Scientist: The target is a bacterial 4-carboxymuconolactone decarboxylase: MTEGEAMSDSNRRARGAAMLQKVYAGIVPVPPEGKSAFADLMLEQLFAEVWTREALSVRDRRLLTMGVIAALGETNTWGIQVRAALANGELTAEQAREALIHLAQYAGYPRASGLLPVTEEAIAAANDAKS

The starting binder is a nanobody: QVQLQESGGGLVQAGGSLRLSCAASGSDFFIIGAGWYRQAPGKQRELVAHSSNMGPTKYADSVKGRFTISRDNAKNTVYLQMNSLKPEDTAVYYCNALLLRGLIVTRNYWGQGTQVTVSS

Predicted complex (target, then binder):
Amino acid sequence: MTEGEAMSDSNRRARGAAMLQKVYAGIVPVPPEGKSAFADLMLEQLFAEVWTREALSVRDRRLLTMGVIAALGETNTWGIQVRAALANGELTAEQAREALIHLAQYAGYPRASGLLPVTEEAIAAANDAKS
Amino acid sequence: QVQLQESGGGLVQAGGSLRLSCAASGSDFFIIGAGWYRQAPGKQRELVAHSSNMGPTKYADSVKGRFTISRDNAKNTVYLQMNSLKPEDTAVYYCNALLLRGLIVTRNYWGQGTQVTVSS
């Protein structure tokens, strides 16, 4: 059996790592191979085979993911998504603020209110990086 | 499940150097940012250095030019290189890391601290 007949986990993982870096604008470092089966599967499946599908853009998939994060009230994780979206040019600062406004209607204001300072911090950080 | 463990502290003469390490144990996380804080007896804990994946590295004015924060993502380890140490650098040094788990949950974790004593 040749390597071409059975796609190696290393090749799939490498493609997943490249997609992770693209999606997160380098904010989320690539974990070492073989240290965590959870991380290896995440790269091999979620990033290599789901995020790469063209039926939804990276931007659309990010917005869906941000909805989940807002509903769970994960404040710092929201900030990571906003920072990556700004760095990649997927969202403007105004659009990031609008995403929070929209999701507050569904996630509820108490849970969503913690996201506001983090949104502004991410916008400020993105502006500083443009210097 | 996730634990931060500092090491590299100790007694050193003024003008000397130490390198602190902070190892994050566990799997299923990514280090998004990390920092070193210190607390001297009778004083409040203060930021020494902070490295973030989302912004510039920051240093307390009192350590600029003498201390350098760095990270080894492959080892999940954060370092503080401390040069030209002074008696006023004497403190317990704490590692803090912002860890992303499962691409969803992000939390700050603190280590237990390591003592640094600088004798004149």
């Amino acid at each position: 059996m040749t390597e071409g007949e059975a796609m190696s986990d290393s090749n799939r993982r490498a493609r997943g790592a490249a997609m992770l870096q693209k999606v997160y604008a380098g904010i989320v470092p690539v974990p070492p191979e073989g240290k965590s089966a959870f991380a290896d599967l995440m790269l091999e499946q979620l990033f290599a085979e789901v995020w790469t599908r063209e039926a939804l853009s990276v931007r659309d998939r990010r917005l869906l993911t941000m909805g989940v994060i807002a509903a769970l009230g994960e404040t710092n994780t929201w900030g990571i998504q906003v920072r990556a979206a700004l760095a990649n040019g997927e969202l403007t600062a105004e659009q990031a603020r609008e995403a929070l406004i929209h999701l507050a209607q569904y996630a509820g204001y108490p849970r969503a209110s913690g996201l506001l300072p983090v949104t502004e911090e991410a916008i400020a950080a993105a502006n500083d990086a443009k210097s | 499940q996730v634990q931060l463990q500092e090491s590299g502290g100790g007694l050193v003469q003024a003008g000397g150097s130490l390198r602190l390490s902070c190892a994050a144990s566990g799997s299923d996380f990514f280090i998004i940012g990390a920092g070193w804080y210190r607390q001297a007896p009778g004083k409040q804990r203060e930021l020494v250095a902070h490295s973030s994946n989302m912004g510039p590295t920051k240093y307390a004015d009192s350590v600029k030019g003498r201390f350098t924060i760095s990270r080894d993502n492959a080892k999940n380890t954060v370092y503080l290189q401390m040069n030209s140490l002074k008696p006023e650098d004497t403190a317990v040094y704490y590692c803090n890391a912002l860890l992303l788990r499962g691409l969803i949950v992000t939390r700050n974790y603190w280590g237990q601290g390591t003592q640094v004593t600088v004798s004149s």

With each chain numbered sequentially, how do they fit together?

Colleague: The nanobody's CDR1 and CDR2 cover a target loop around Ile27, Val28 and Pro29. CDR3 reaches the target's helical residues Tyr24, Met42, Phe47, Asn76 and Thr77, and its Arg107 forms a salt bridge with target Glu74. All structures and outcomes here are computed rather than measured.

Scientist: Take valine in place of Leu98, a CDR3 residue resting against target Asn76. Does this mutant retain, exceed or fall short of the starting design's binding?

Colleague: It is predicted to fall far short, with no reliable placement on the target. Valine is shorter and branches nearer the backbone, so it may miss Asn76 or disturb the base of CDR3.

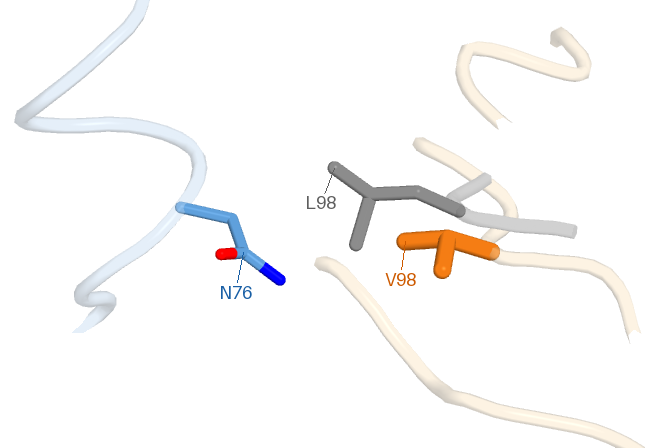
Valine in place of Leu98 beside target Asn76, with the old side chain gray, the new one orange and the target blue. In every panel, a dashed line is a polar contact in that particular model; a bond that most other predictions lack is treated as absent in the text.

Scientist: Next come aspartate in place of Phe30 and glutamate in place of Ile32, both in CDR1. Phe30 touches the target's Val28, Pro29, Pro31 and Met42, and Ile32 its Ile27, Val28 and Ile80. Does the binder hold on any differently?

Colleague: Yes, its predicted hold is far weaker, and its position becomes uncertain. Burying charges against this nonpolar surface is probably costly, though either replacement could be responsible.

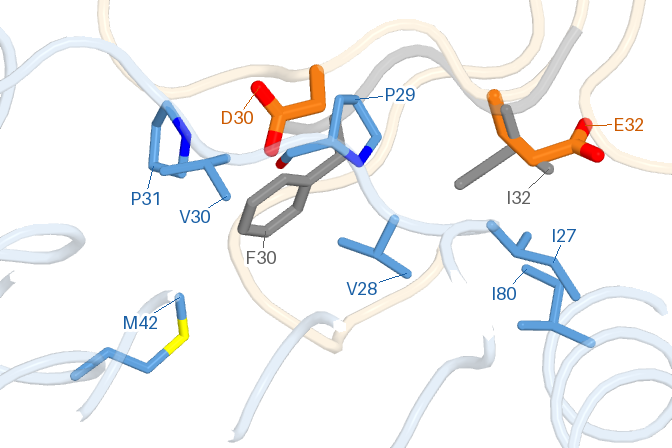
Aspartate at 30 and glutamate at 32, laid onto the earlier pose near target Ile27 to Pro31, Met42 and Ile80.

Scientist: Rate valine in place of Phe30 with alanine in place of Thr106, a CDR3 residue that touches target Asn76 and hydrogen-bonds to Thr77. Helps, hurts or neutral?

Colleague: The pair is predicted to help and becomes the baseline. Val30 keeps contact with the target's Pro29 and Pro31, while Ala106's backbone hydrogen-bonds to its Asn76 and Thr77. Smaller side chains may let the loops settle better, but the credit can't be divided.

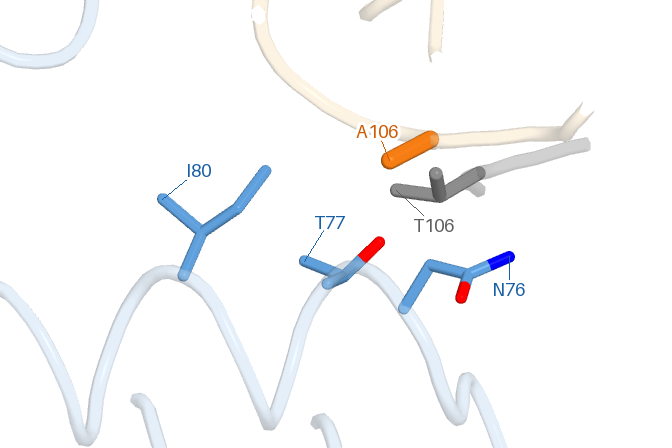
Alanine in place of Thr106, with target Asn76, Thr77 and Ile80.

Scientist: CDR1's Asp28 hydrogen-bonds to target Ser36, and CDR3's Leu103 now lies against target Pro31, Ala39, Met42 and Leu43. Would phenylalanine in place of Asp28 with asparagine in place of Leu103 improve our hit?

Colleague: No, it is a lateral change in the predictions, so the baseline stays. Phe28 meets target Ser36 and Phe38, while Asn103 keeps only Met42. Gains and losses may cancel.

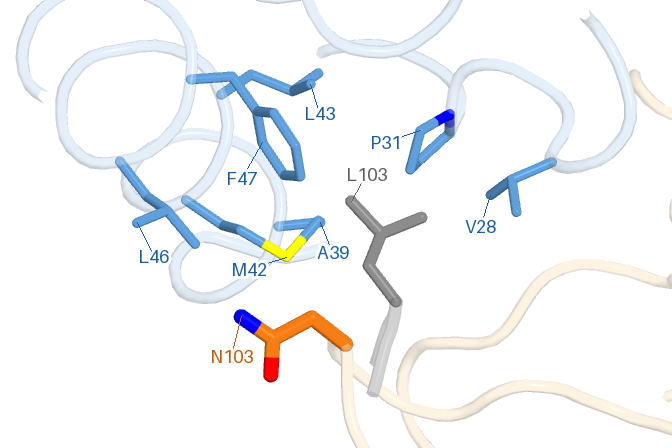
Asparagine in place of Leu103, with target residues including Pro31, Ala39, Met42 and Leu43.

Scientist: Briefly: phenylalanine in place of Asp28, this time with valine in place of CDR2's Asn53, which hydrogen-bonds to the backbone of target Ile27?

Colleague: That improves predicted binding, and both carry forward. Val53 nestles against target Ile27 and Pro29, while Phe28 only grazes the surface. The nanobody shifts: its Ile32 loses contacts, and its Phe29 gains the target's Leu20, Pro31 and Ala39. That nonpolar fit may explain the gain.

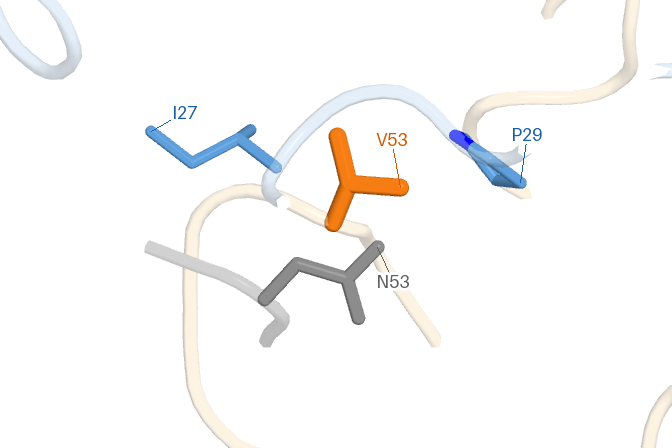
Valine in place of Asn53, with target Ile27 and Pro29.

Scientist: In this pose, Leu103 touches the target's Tyr24, Met42 and Phe47. Does aspartate in place of Leu103 strengthen the hold?

Colleague: Yes, modelled binding strengthens, making this the baseline. Asp103 keeps those neighbors and hydrogen-bonds to Tyr24, and the nanobody's Ala106 gains a backbone bond to target Glu74. The tyrosine hydroxyl probably gives the carboxylate a partner in otherwise greasy surroundings.

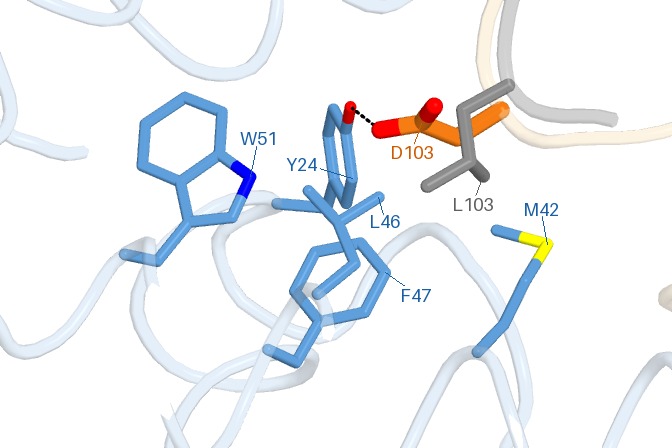
Aspartate in place of Leu103, with target Tyr24, Met42, Leu46, Phe47 and Trp51.

Scientist: Consider lysine in place of Phe29 and tyrosine in place of Ile104. Phe29 sits among target Leu20, Pro31, Ala39, Met42 and Leu43. CDR3's Ile104 touches target Ile69 and bonds through its backbone to Thr77. Does this retain, exceed or fall short of baseline binding?

Colleague: It falls far short in the prediction, without a trustworthy pose. Lysine would bring charge into a hydrophobic pocket, and tyrosine may crowd Ile69. Either could suffice.

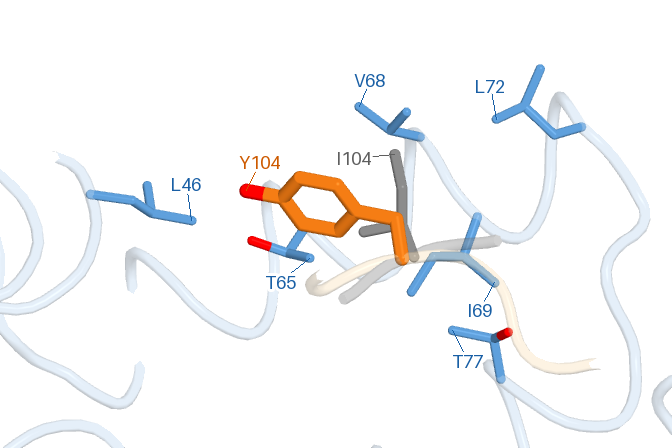
Tyrosine in place of Ile104, with target residues including Thr65, Val68, Ile69 and Thr77.

Scientist: CDR3's Arg101 just brushes target Phe38. With alanine in place of Arg101, does the binder hold on any differently?

Colleague: Not really; the computed hold is much as before, and we keep arginine. Alanine also skims Phe38, suggesting this side chain contributes little.

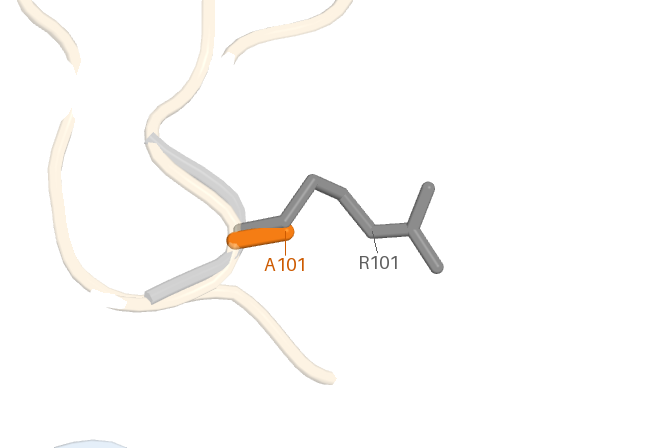
Alanine in place of Arg101, with no target residue close enough to be drawn.

Scientist: Rate tyrosine in place of Phe29, in that hydrophobic pocket, with proline in place of Ala106, whose backbone bonds to target Glu74.

Colleague: The pair is predicted to hurt badly. The nanobody shifts, and Tyr29 lies outside the pocket along target Pro29 to Pro32, bonding to Pro29's backbone. Pro106 touches target Asn76, Thr77 and Ile80 but loses the Glu74 bond. The pocket may disfavor a hydroxyl, and proline has no backbone NH to donate.

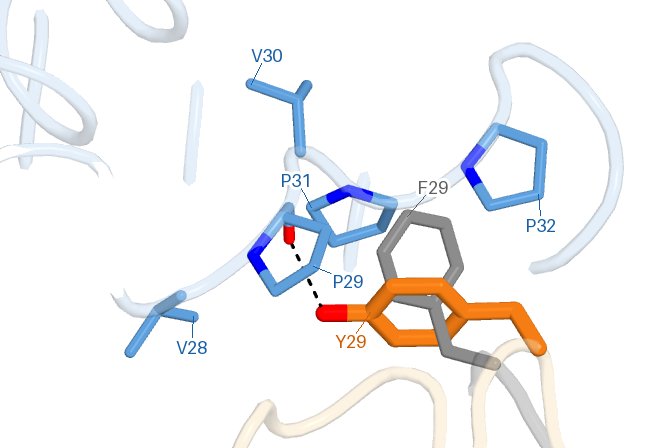
Tyrosine in place of Phe29 beside target Val28 to Pro32, with the old binder laid onto the new pose.

Scientist: In CDR2, Val53 touches target Ile27 and Pro29, while Met54 touches target Gly79, Ile80 and Arg83. Would asparagine in place of Val53 with phenylalanine in place of Met54 improve our hit?

Colleague: No, it is a predicted setback. Asn53 regains its bond to Ile27, and Phe54 touches Ile27 and Arg83. But the nanobody's Phe29 loses target Leu20, Pro31 and Ala39, the contacts that arrived alongside Val53. Valine may support that seating.

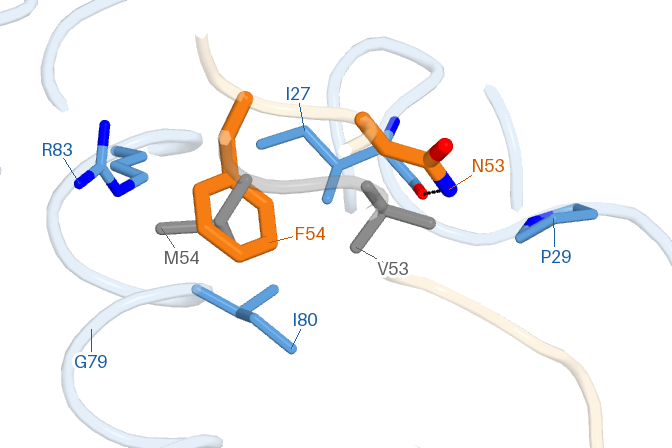
Asparagine at 53 and phenylalanine at 54, with target Ile27, Pro29, Gly79, Ile80 and Arg83.

Scientist: Briefly: glycine in place of Arg101, by target Phe38, with glutamate in place of Asp103, the partner of target Tyr24?

Colleague: Little predicted effect, so the baseline stands. Gly101 remains peripheral. Glu103 keeps the Tyr24 bond and adds one to target Trp51, but nanobody Ala106 loses its Glu74 bond. Either acid seems to fit.

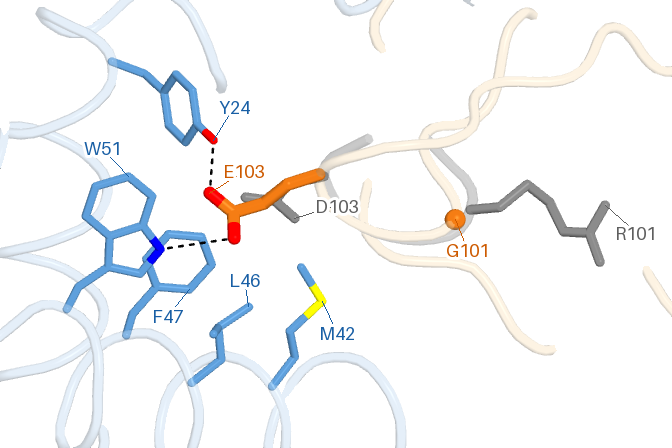
Glycine at 101 and glutamate at 103, with target Tyr24, Met42, Leu46, Phe47 and Trp51.

Scientist: CDR3's Leu100 rests on target Val28, and Ile104 on target Ile69. Does threonine in place of Leu100 with histidine in place of Ile104 strengthen the hold?

Colleague: No, predicted binding gets far weaker, and no convincing arrangement emerges. Both put polar groups against aliphatic partners, a plausible mismatch, though neither is tested alone.

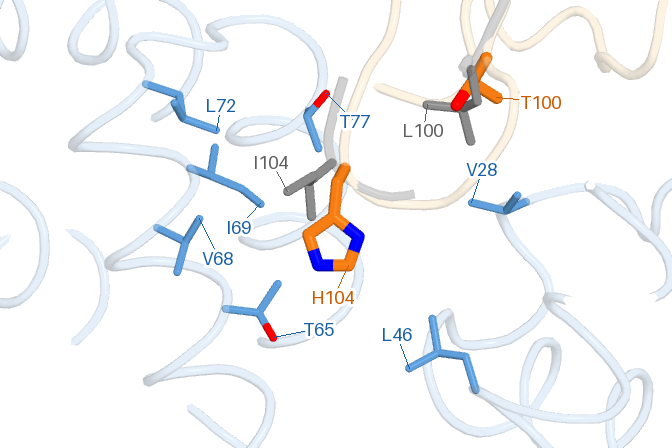
Threonine at 100 and histidine at 104, with target residues including Val28, Ile69 and Thr77.

Scientist: Take valine in place of Ile32, now only grazing target Pro29 and Ile80, with phenylalanine in place of Met54, beside target Ile80 and Arg83. Does it retain, exceed or fall short of baseline binding?

Colleague: It is expected to retain it, and the baseline stays. Val32 remains marginal. Phe54 touches target Asn76, Ile80 and Arg83 and keeps the backbone bond to Arg83. That tolerance suggests Asn53 caused the earlier setback, without proving it.

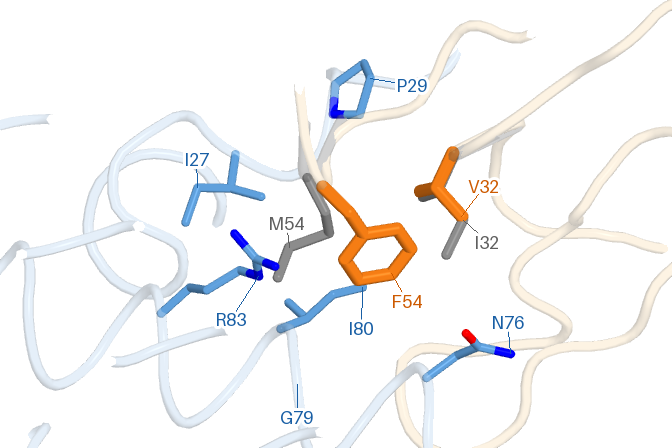
Valine at 32 and phenylalanine at 54, with target residues including Pro29, Asn76, Ile80 and Arg83.

Scientist: CDR1's Ile31 scarcely reaches target Pro29. Does valine in place of Ile31 change the hold?

Colleague: Not really, by the prediction, so isoleucine stays. Valine is similarly remote, and the missing carbon probably costs little.

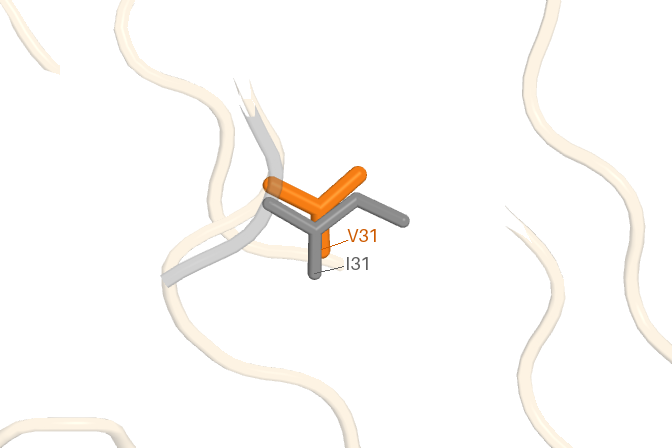
Valine in place of Ile31, with no target residue close enough to be drawn.

Scientist: Rate methionine in place of Ala106, the residue bonded through its backbone to target Glu74.

Colleague: It hurts predicted binding greatly. Met106 keeps that bond and adds contact with target Asn76, Thr77 and Ile80, but nanobody Val30, Val53 and Met54 each lose a contact. Its bulk may push those loops out of their best fit.

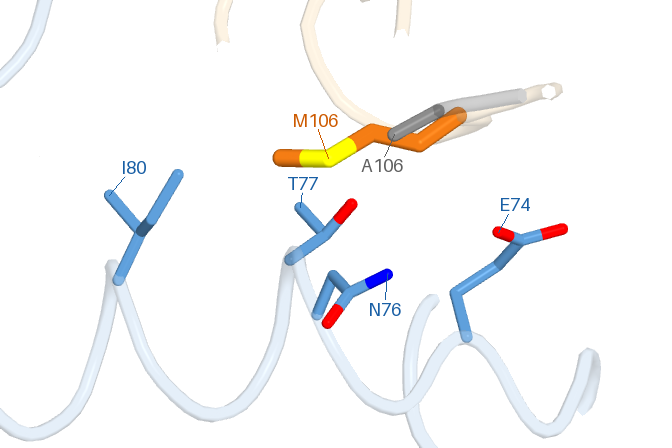
Methionine in place of Ala106, with target Glu74, Asn76, Thr77 and Ile80.

Scientist: Which design is best overall?

Colleague: The baseline carrying Phe28, Val30, Val53, Asp103 and Ala106, predicted to bind far better than the start, with a confidently modelled interface: QVQLQESGGGLVQAGGSLRLSCAASGSFFVIIGAGWYRQAPGKQRELVAHSSVMGPTKYADSVKGRFTISRDNAKNTVYLQMNSLKPEDTAVYYCNALLLRGDIVARNYWGQGTQVTVSS

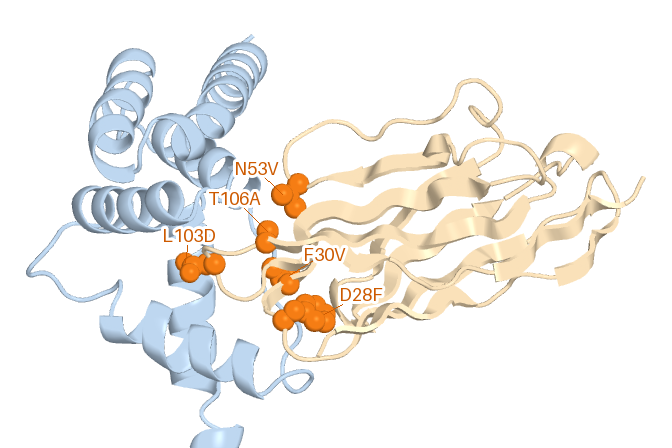
The final complex, with the target pale blue, the binder pale orange and side chains that differ from the start as orange spheres.

Scientist: What does this target want from a binder?

Colleague: The predictions favor nonpolar coverage with a few well-placed polar groups. Nanobody Phe29 fills the pocket around target Leu20, Met42 and Leu43, while Val30, Val53 and Leu100 cover the target's Ile27 to Pro31 loop. Nanobody position 103 favors an acid facing target Tyr24, 104 an aliphatic residue against target Ile69, and 106 a small side chain with its backbone free to bond. Nanobody Leu98 is worth keeping, and Arg107 pairs with target Glu74 at both start and finish. Nanobody positions 31, 54 and 101 appear more forgiving.

On the binder, the predictions argue against shortening Leu98 to valine or putting bulk at 106. They also disfavor charged or polar replacements at 29, 30, 32, 53, 100 and 104, though that evidence comes only from paired replacements.